# Paired substitutions in an antibody Fv against a DUF2164 domain-containing protein

The target was a DUF2164 domain-containing protein, with the sequence MKKLELTEERRVTLRGHLQTLFATEFNERLSDFRADDIIDLMIKTLGPAVYNQAVADVRAHLQGKLDDLDGEVWVEDSH

The starting binder was an antibody Fv, numbered sequentially along each chain: VH: QVQLQESGPGLVKPSETLSLTCSISGVSISSYEWSWIRQSPGKGLEWIGYIFSSGNTNYNPSLKSRLTISVDTSKNQFSLKITSVTAADTAVYYCASEKETKNSLEEYWGQGTPVTVSS VL: EIVLTQSPATLSVSPGGRASLSCRASQSVKFALSWYQQKPGQAPRLVIYGYSKRATDISPRFSGSRSGTDFNLTISRMQSGDFAVYFCQQSLFLPLTFGQGTKLEIK

Co-folded model of the target and the binder:
Amino acid sequence: MKKLELTEERRVTLRGHLQTLFATEFNERLSDFRADDIIDLMIKTLGPAVYNQAVADVRAHLQGKLDDLDGEVWVEDSH
Amino acid sequence: QVQLQESGPGLVKPSETLSLTCSISGVSISSYEWSWIRQSPGKGLEWIGYIFSSGNTNYNPSLKSRLTISVDTSKNQFSLKITSVTAADTAVYYCASEKETKNSLEEYWGQGTPVTVSS
Amino acid sequence: EIVLTQSPATLSVSPGGRASLSCRASQSVKFALSWYQQKPGQAPRLVIYGYSKRATDISPRFSGSRSGTDFNLTISRMQSGDFAVYFCQQSLFLPLTFGQGTKLEIK
Repeated sequence: MKKLELTEERRVTLRGHLQTLFATEFNERLSDFRADDIIDLMIKTLGPAVYNQAVADVRAHLQGKLDDLDGEVWVEDSH
Repeated sequence: QVQLQESGPGLVKPSETLSLTCSISGVSISSYEWSWIRQSPGKGLEWIGYIFSSGNTNYNPSLKSRLTISVDTSKNQFSLKITSVTAADTAVYYCASEKETKNSLEEYWGQGTPVTVSS
Repeated sequence: EIVLTQSPATLSVSPGGRASLSCRASQSVKFALSWYQQKPGQAPRLVIYGYSKRATDISPRFSGSRSGTDFNLTISRMQSGDFAVYFCQQSLFLPLTFGQGTKLEIK
């Protein structure tokens, strides 16, 4: 089973976004620890849905390419 | 052991810029959240501002128009600048660090550095 | 801005006695209340965070409690090292704010 993980750079960026949101919308301080908790929850709940949709989209695209290939490599039977 | 040490001029003239640096040893600056606090007889303890590991800052609104907090990760330092100072900015300035975990709060303070604003 | 009002301004307690310090917030700060101890010439030292959790190496003689927006710090069996100025601080709302302090002195 695939584990969904973020790079440190992306995690730090997401912390900043959450911290800005809390300061501007709720006038509240959001610690790095609590920002990470929110991020981890989203990875666990939202992450799989997005990932599986992306896989489905790629599979559909590749199937289309495979369908195109059938017409490209068809060889005329001489009988 | 984590150590924080403030450095900078102890005397600043009115209308000039107060500039302090906090040097950190024992931990990486990127692992903690950092703040500046000052203490004066007139206002007691006053939170100046906070900087997160992301580089985002939260400033006390009473100071924000004159305030910059920044980080230099290569030197493991963070700094404070307050422009256009007046006698009201005379205080002992502390840098502090904080790291929250599920079951604990790690907190470290520097020794403090007095800054006087005087002609 | 959240105002933290500490009382009394000065509290005199005999060694071995019991001190109770009060901090009232102008609105709910939930459980985001810390207590600091400060001795002359020193930086503040965290004693209690999360209104009732003791910081590292703080004696069980220190305890914190909350009733709504009213917070208390209790120090039992007062020792010489406990006489200091104590500040409460809220850490939920921006700007972060401190109370004005309570001086705890020898009776």

None of the binders described here was ever made or tested; their structures and their effects on binding are all computed predictions.

## Round 1: heavy position 52 and light position 94

Two substitutions were made: F to I at heavy position 52, in CDR-H2, and L to G at light position 94, in CDR-L3. Heavy F52 had lain against target Q19 and R29. Light L94 had rested on target A23, N27, E28 and R29, with backbone hydrogen bonds to N27.

The takeaway for this pair was that predicted binding deteriorated, and the starting design was kept. Neither new residue could be placed with confidence against the target. Glycine has no side chain to fill the space leucine had occupied, which may have contributed, but the two changes cannot be separated.

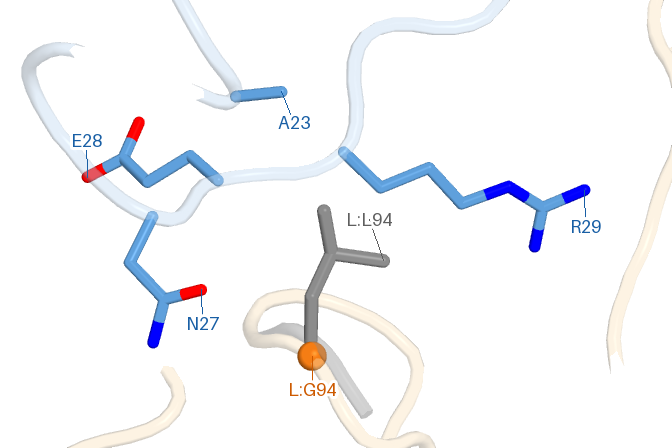
Light L94G, with the old side chain in gray, the new residue in orange and target residues A23, N27, E28 and R29 in blue. Dashes in these pictures mark polar contacts in a single prediction; a bond that most other predictions lack is treated as absent in the text.

## Round 2: heavy position 54 and light position 93

The substitutions were S to V at heavy position 54, in CDR-H2, and F to L at light position 93, in CDR-L3. Heavy S54 had only grazed target V12, G16 and Q19, while light F93 had covered target E28.

Under this pair, binding to the target was predicted to be worse, and neither change was carried forward. Heavy V54 did gain contact with target V12, and light L93 stayed against E28. Elsewhere, however, heavy S53 lost its hydrogen bond to target R15, and heavy N56 no longer sat against G16. The new nonpolar contact apparently did not repay those losses.

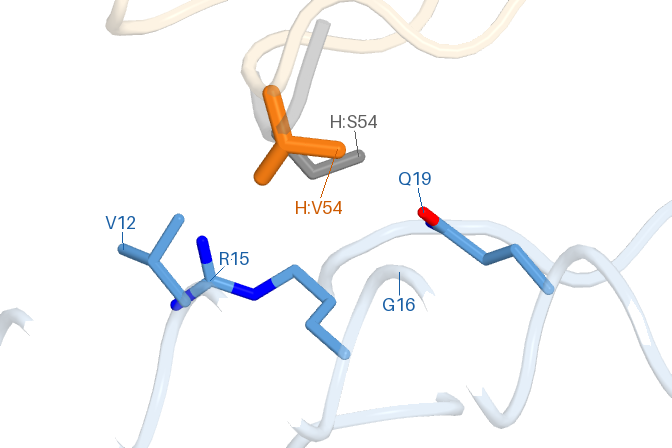
Heavy S54V, shown with target residues V12, R15, G16 and Q19.

## Round 3: heavy positions 54 and 100

Heavy S54 was changed again, this time S to E, together with E to F at heavy position 100, in CDR-H3. S54 had made only slight contact with the target. E100 had done far more, with a hydrogen bond to target S31, contact with F33 and R34, and a salt bridge to R34.

Put simply, the pair was predicted to make this binder stick to the target far less tightly, and the best design so far was unchanged. Neither E54 nor F100 had a reliable modelled position. Phenylalanine cannot replace the negative charge that had faced R34, a plausible part of the loss, although E54 may share the blame.

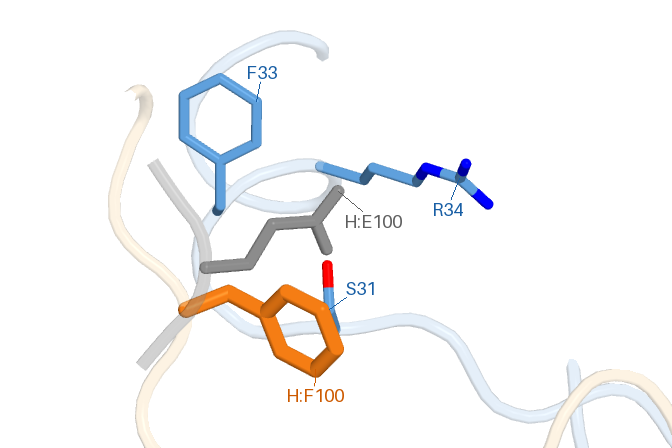
Heavy E100F, shown with target residues S31, F33 and R34.

## Round 4: heavy position 54 and light position 94

This round combined S to D at heavy position 54 with L to R at light position 94. The serine's contact with target V12, G16 and Q19 was marginal; the leucine was a central light-chain contact, touching A23, N27, E28 and R29.

The takeaway for this pair was a large predicted deterioration in binding, so both changes were dropped. No trustworthy placement emerged for either residue. At light position 94, a long, charged arginine is probably a poor stand-in for a compact, nonpolar leucine, though the pairing leaves its share of the loss unknown.

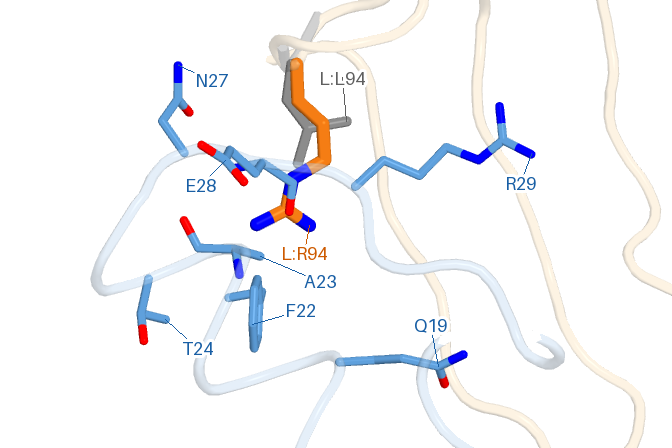
Light L94R, with the variant laid onto the earlier design's pose and target residues Q19, F22, A23, T24, N27, E28 and R29 drawn.

## Round 5: heavy positions 52 and 53

Two neighbors in CDR-H2 were changed: F to L at heavy position 52 and S to G at heavy position 53. F52 had lain against target Q19 and R29, and S53 had formed hydrogen bonds to target R15 and D32.

Under this pair, binding was predicted to be about the same, and the starting design remained the reference. L52 kept its contact with Q19 but not with R29, and G53 only brushed D32. Heavy Y50 also lost its hydrogen bond to R29. The contacts alone would have suggested a weaker binder, and they do not explain why the prediction held level.

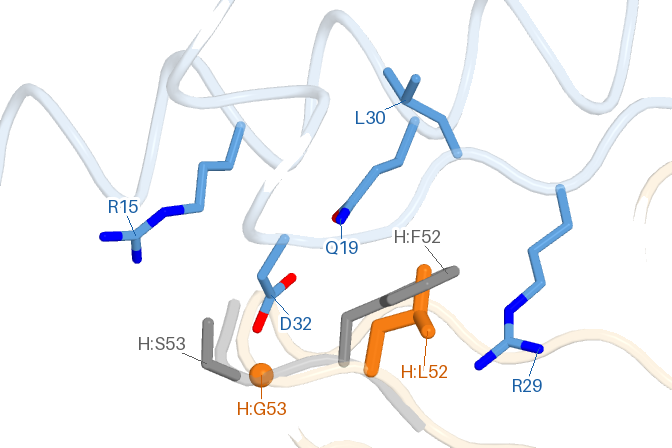
Heavy F52L and S53G, shown with target residues R15, Q19, R29, L30 and D32.

## Round 6: heavy position 102 and light position 94

The substitutions were K to L at heavy position 102, in CDR-H3, and L to H at light position 94. Heavy K102 had rested on target F33. Light L94 had its usual contacts with A23, N27, E28 and R29.

Put simply, the pair was predicted to make the binder hold the target far less tightly, and neither change was kept. Both new residues lacked a dependable modelled position, so the contacts cannot show which substitution did more harm.

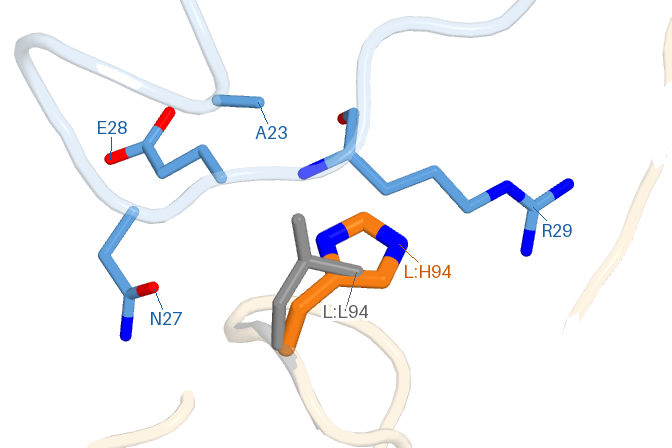
Light L94H, with the variant laid onto the earlier design's pose and target residues A23, N27, E28 and R29 drawn.

## Round 7: heavy position 54 and light position 94

Histidine was tried again at light position 94, now alongside S to M at heavy position 54. The starting residues were the same lightly engaged heavy serine and well-buried light leucine as before.

The takeaway for this pair was that binding was predicted to deteriorate, and the best design so far stood. Light H94 kept all the contacts of the leucine and added a hydrogen bond to the backbone of target R29. Heavy M54 reached V12, but heavy S53 lost its hydrogen bond to R15 and heavy N56 its contact with G16. The same two losses had accompanied valine at position 54, which suggests that a bulkier nonpolar residue there disturbs its neighbors.

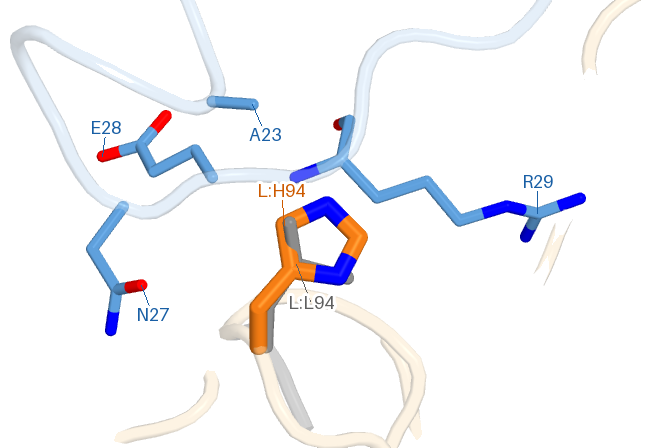
Light L94H, shown with target residues A23, N27, E28 and R29.

## Round 8: heavy position 102 and light position 32

Here K was changed to R at heavy position 102, and A to F at light position 32, in CDR-L1. Heavy K102 had rested on target F33; light A32 had no steady contact with the target.

Under this pair, binding to the target was predicted to be better, and both substitutions were carried forward. Heavy R102 stayed against F33 and formed a salt bridge with target D37, while light F32 now covered part of target R34. Both changes added contact, and the prediction does not divide the gain between them.

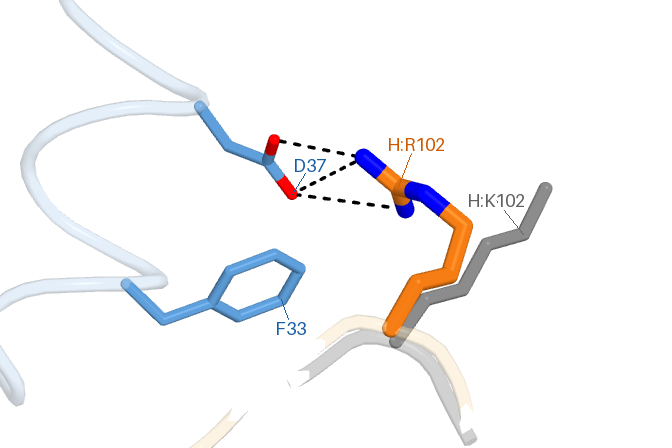
Heavy K102R, shown with target residues F33 and D37.

## Round 9: heavy positions 52 and 56

Working from that improved design, F was changed to Y at heavy position 52 and N to V at heavy position 56, both in CDR-H2. F52 had touched target Q19 and R29. N56 had hydrogen bonds to the backbone of G16 and to T20.

Put simply, the pair was predicted to make this binder stick to the target more tightly, and both changes were retained. Y52 kept the contacts of phenylalanine, added L30, and formed a hydrogen bond to the backbone of L30. V56 gave up the hydrogen bonds of asparagine but lay against G16, and heavy S54 now touched R15. Tyrosine's added hydroxyl, on a ring much like the old one, is a likely contributor.

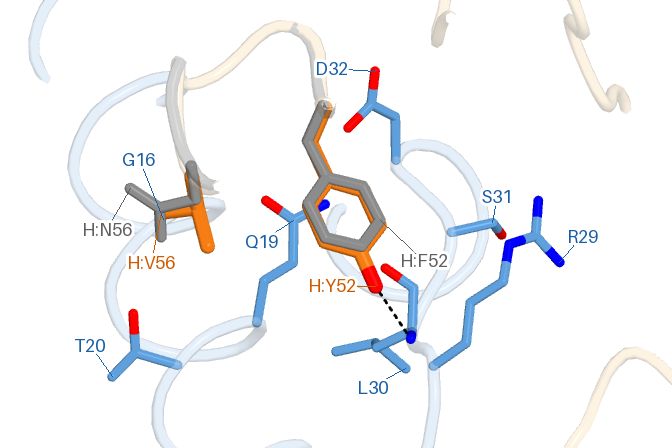
Heavy F52Y and N56V, shown with target residues G16, Q19, T20, R29, L30, S31 and D32.

## Round 10: heavy position 50 and light position 91

The next substitutions were Y to L at heavy position 50, in CDR-H2, and S to D at light position 91, in CDR-L3. Both positions faced target R29: heavy Y50 touched it and formed a hydrogen bond to it, whereas light S91 made only glancing contact.

The takeaway for this pair was that predicted binding improved, and both changes joined the best design so far. Heavy L50 remained against R29 without the hydrogen bond, and light D91 formed a salt bridge with the same arginine. Heavy E100 lost its salt bridge with R34. The new opposite charge beside R29 may have helped, but its effect was not isolated from that of L50.

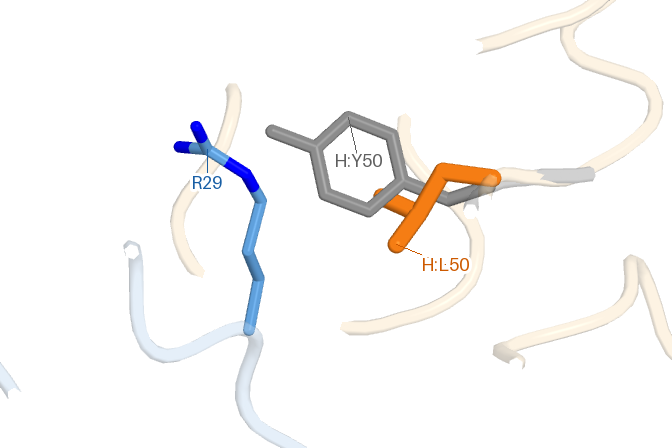
Heavy Y50L, shown with target residue R29.

## Round 11: light positions 92 and 96

Two leucines of CDR-L3 were enlarged: L to W at light position 92 and L to Y at light position 96. L92 had touched target E28 and shared a backbone hydrogen bond with R29; L96 had rested on R29.

Under this pair, binding was predicted to be far worse, and the previous design was kept. W92 still met E28 but lost the backbone bond to R29, while Y96 stayed on R29. The salt bridge from light D91 to R29 disappeared, as did heavy S53's hydrogen bonds to R15 and, through its backbone, to D32. Heavy E100 regained its salt bridge with R34, and light F93 reached N27. The two larger aromatic rings probably crowded a closely fitted loop.

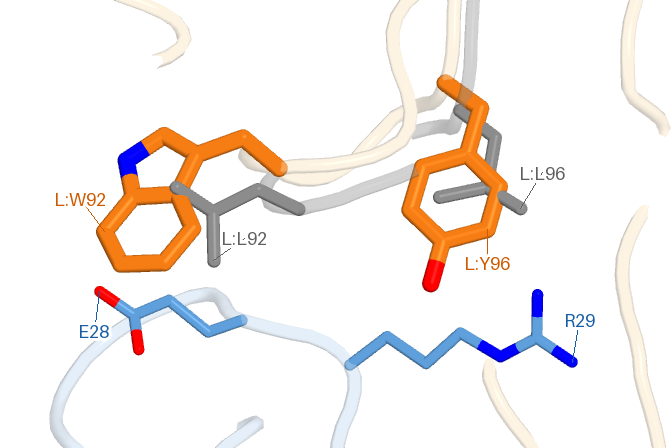
Light L92W and L96Y, shown with target residues E28 and R29.

## Round 12: heavy positions 50 and 54

In CDR-H2, L was changed to P at heavy position 50 and S to A at heavy position 54. L50 had rested on target R29. S54, more engaged than in the starting design, had touched R15 and formed a hydrogen bond to Q19.

Put simply, the pair was predicted to make this binder stick to the target less tightly, and it was set aside. P50 had no steady contact with the target. A54 met V12 instead, and heavy Y52 lost its hydrogen bond to the backbone of L30. Alanine cannot form the side-chain hydrogen bond that serine had offered Q19, one likely cost among several.

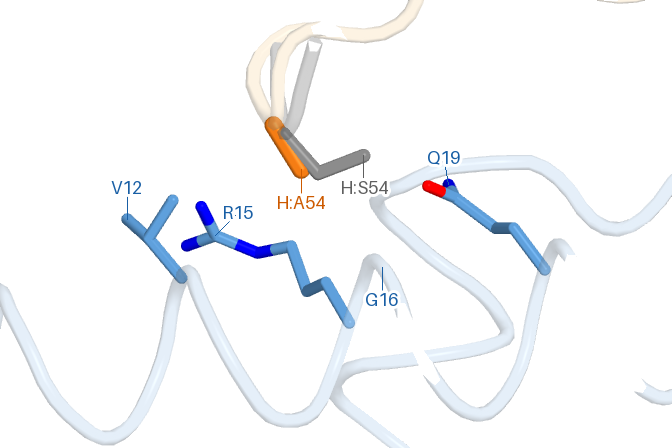
Heavy S54A, shown with target residues V12, R15, G16 and Q19.

## Round 13: light positions 32 and 91

The substitutions were F to Y at light position 32 and D back to S at light position 91. F32 had lain against target R34, and D91 had held a salt bridge with R29.

The takeaway for this pair was that predicted binding held about steady, so the best design so far was not replaced. Y32 kept its contact with R34 and added a hydrogen bond to it, while S91 barely reached R29. The gain and the loss may have offset each other, or each may matter little.

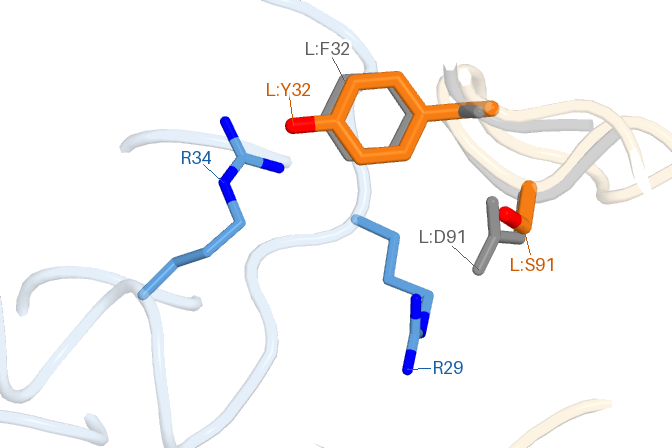
Light F32Y and D91S, shown with target residues R29 and R34.

## Round 14: light positions 32 and 94

The same F to Y at light position 32 was paired with L to I at light position 94. F32 had touched target R34, and L94 had covered A23, N27, E28 and R29.

Under this pair, binding to the target was predicted to be nearly unaffected, and neither change was carried forward. Y32 again formed a hydrogen bond to R34. I94 retained its backbone bonds to N27 and its contacts with A23, N27 and E28, losing only R29. Isoleucine is similar to leucine in size and polarity, which probably explains its tolerance.

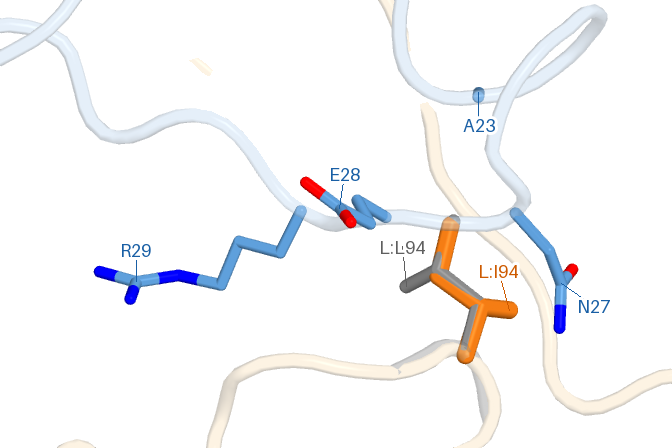
Light L94I, shown with target residues A23, N27, E28 and R29.

## Round 15: heavy position 53 and light position 31

Here S was changed to T at heavy position 53 and F to Y at light position 31, in CDR-L1. Heavy S53 had hydrogen bonds to target R15 and D32, including one from its backbone to D32. Light F31 had no steady contact with the target.

Put simply, the pair was predicted to leave the binder holding the target about as before, and the best design so far stayed in place. T53 preserved every hydrogen bond and also rested against D32; Y31 merely grazed R34. Threonine retains serine's hydroxyl, consistent with the preserved bonds.

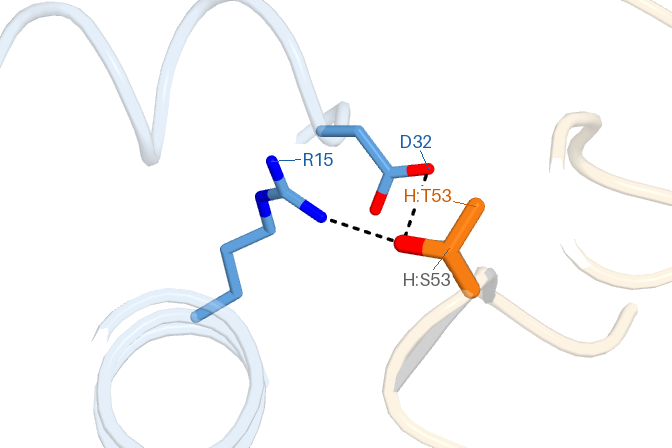
Heavy S53T, shown with target residues R15 and D32.

## Round 16: heavy position 101 and light position 31

The substitutions were T to K at heavy position 101, in CDR-H3, and F to L at light position 31. Heavy T101 had only brushed target F33, and light F31 had no steady contact.

The takeaway for this pair was that binding was predicted to stay about the same, and neither change was adopted. K101 still only brushed F33, and L31 remained without steady contact. Heavy E100 regained its salt bridge with R34, yet no clear predicted benefit followed. Both altered positions appear peripheral.

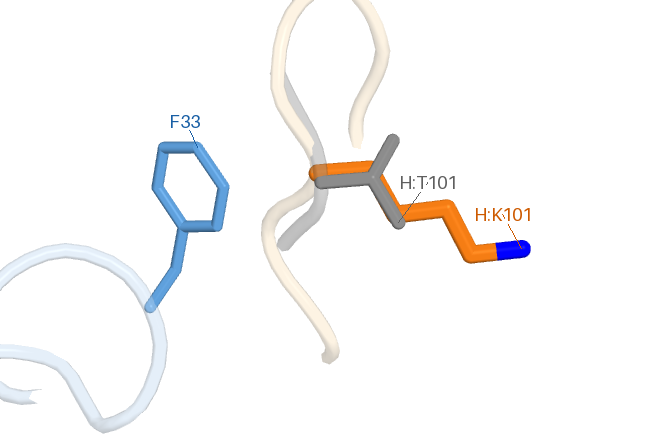
Heavy T101K, shown with target residue F33.

## Round 17: light positions 32 and 94

Finally, F was changed to L at light position 32 and L to G at light position 94. F32 had rested against target R34; L94 had combined side-chain contacts with backbone bonds to N27.

Under this pair, binding was predicted to be worse, and both changes were rejected. L32 scarcely reached R34, and G94 kept only the backbone bonds to N27. Heavy E100 regained its salt bridge with R34, but heavy S53 lost its backbone bond to D32. The likely cause is lost side-chain contact at the two light-chain positions, in unknown proportion.

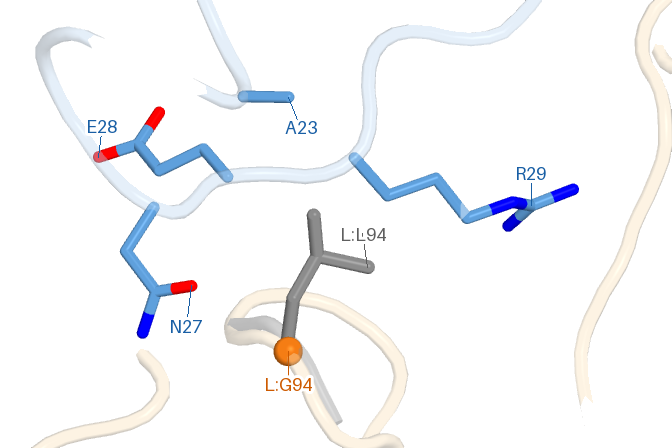
Light L94G, shown with target residues A23, N27, E28 and R29.

## The best design

The overall best was the design reached in Round 10. It carried Y50L, F52Y, N56V and K102R in the heavy chain and A32F and S91D in the light chain, and was predicted to bind far better than the starting design: VH: QVQLQESGPGLVKPSETLSLTCSISGVSISSYEWSWIRQSPGKGLEWIGLIYSSGVTNYNPSLKSRLTISVDTSKNQFSLKITSVTAADTAVYYCASEKETRNSLEEYWGQGTPVTVSS VL: EIVLTQSPATLSVSPGGRASLSCRASQSVKFFLSWYQQKPGQAPRLVIYGYSKRATDISPRFSGSRSGTDFNLTISRMQSGDFAVYFCQQDLFLPLTFGQGTKLEIK

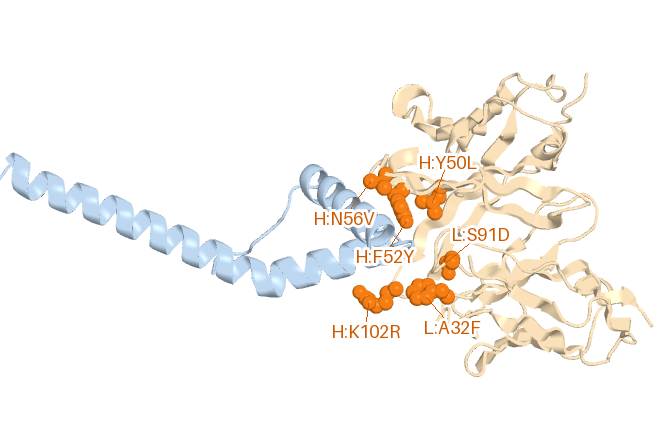
The whole final complex, with the target in pale blue, the binder in pale orange and the side chains that differ from the start as orange spheres.

## What this target wants from a binder

The predictions favored a light chain with a medium-sized, branched nonpolar residue at position 94. Leucine served well and isoleucine was tolerated, whereas every pair containing glycine, arginine or histidine there lost ground. Leucines at light positions 92 and 96 were also favored over the larger aromatic pair. At light position 32, an aromatic residue against target R34 looked suitable, with phenylalanine and tyrosine about equal.

In the heavy chain, tyrosine at position 52 and valine at 56 arrived together with a gain, as did arginine at 102 with light F32. Position 54 favored the small, polar serine: every pair that replaced it did worse, though always with a second change present. Position 53 was more forgiving, accepting threonine and, in one pair, glycine. Leucine at position 50 was compatible with a gain, while proline there accompanied a loss.

Charge deserves attention too. Target R29 and R34 offer partners for acidic residues, and D37 for a basic one. Heavy E100 is best kept, since its only replacement, phenylalanine, came with a large predicted loss. Its salt bridge to R34, however, came and went without tracking the outcome, and light D91 could revert to serine alongside F32Y at little predicted cost. An added salt bridge is therefore no guarantee of tighter predicted binding. Because every round changed two residues, these preferences remain inferences about positions, not measured contributions.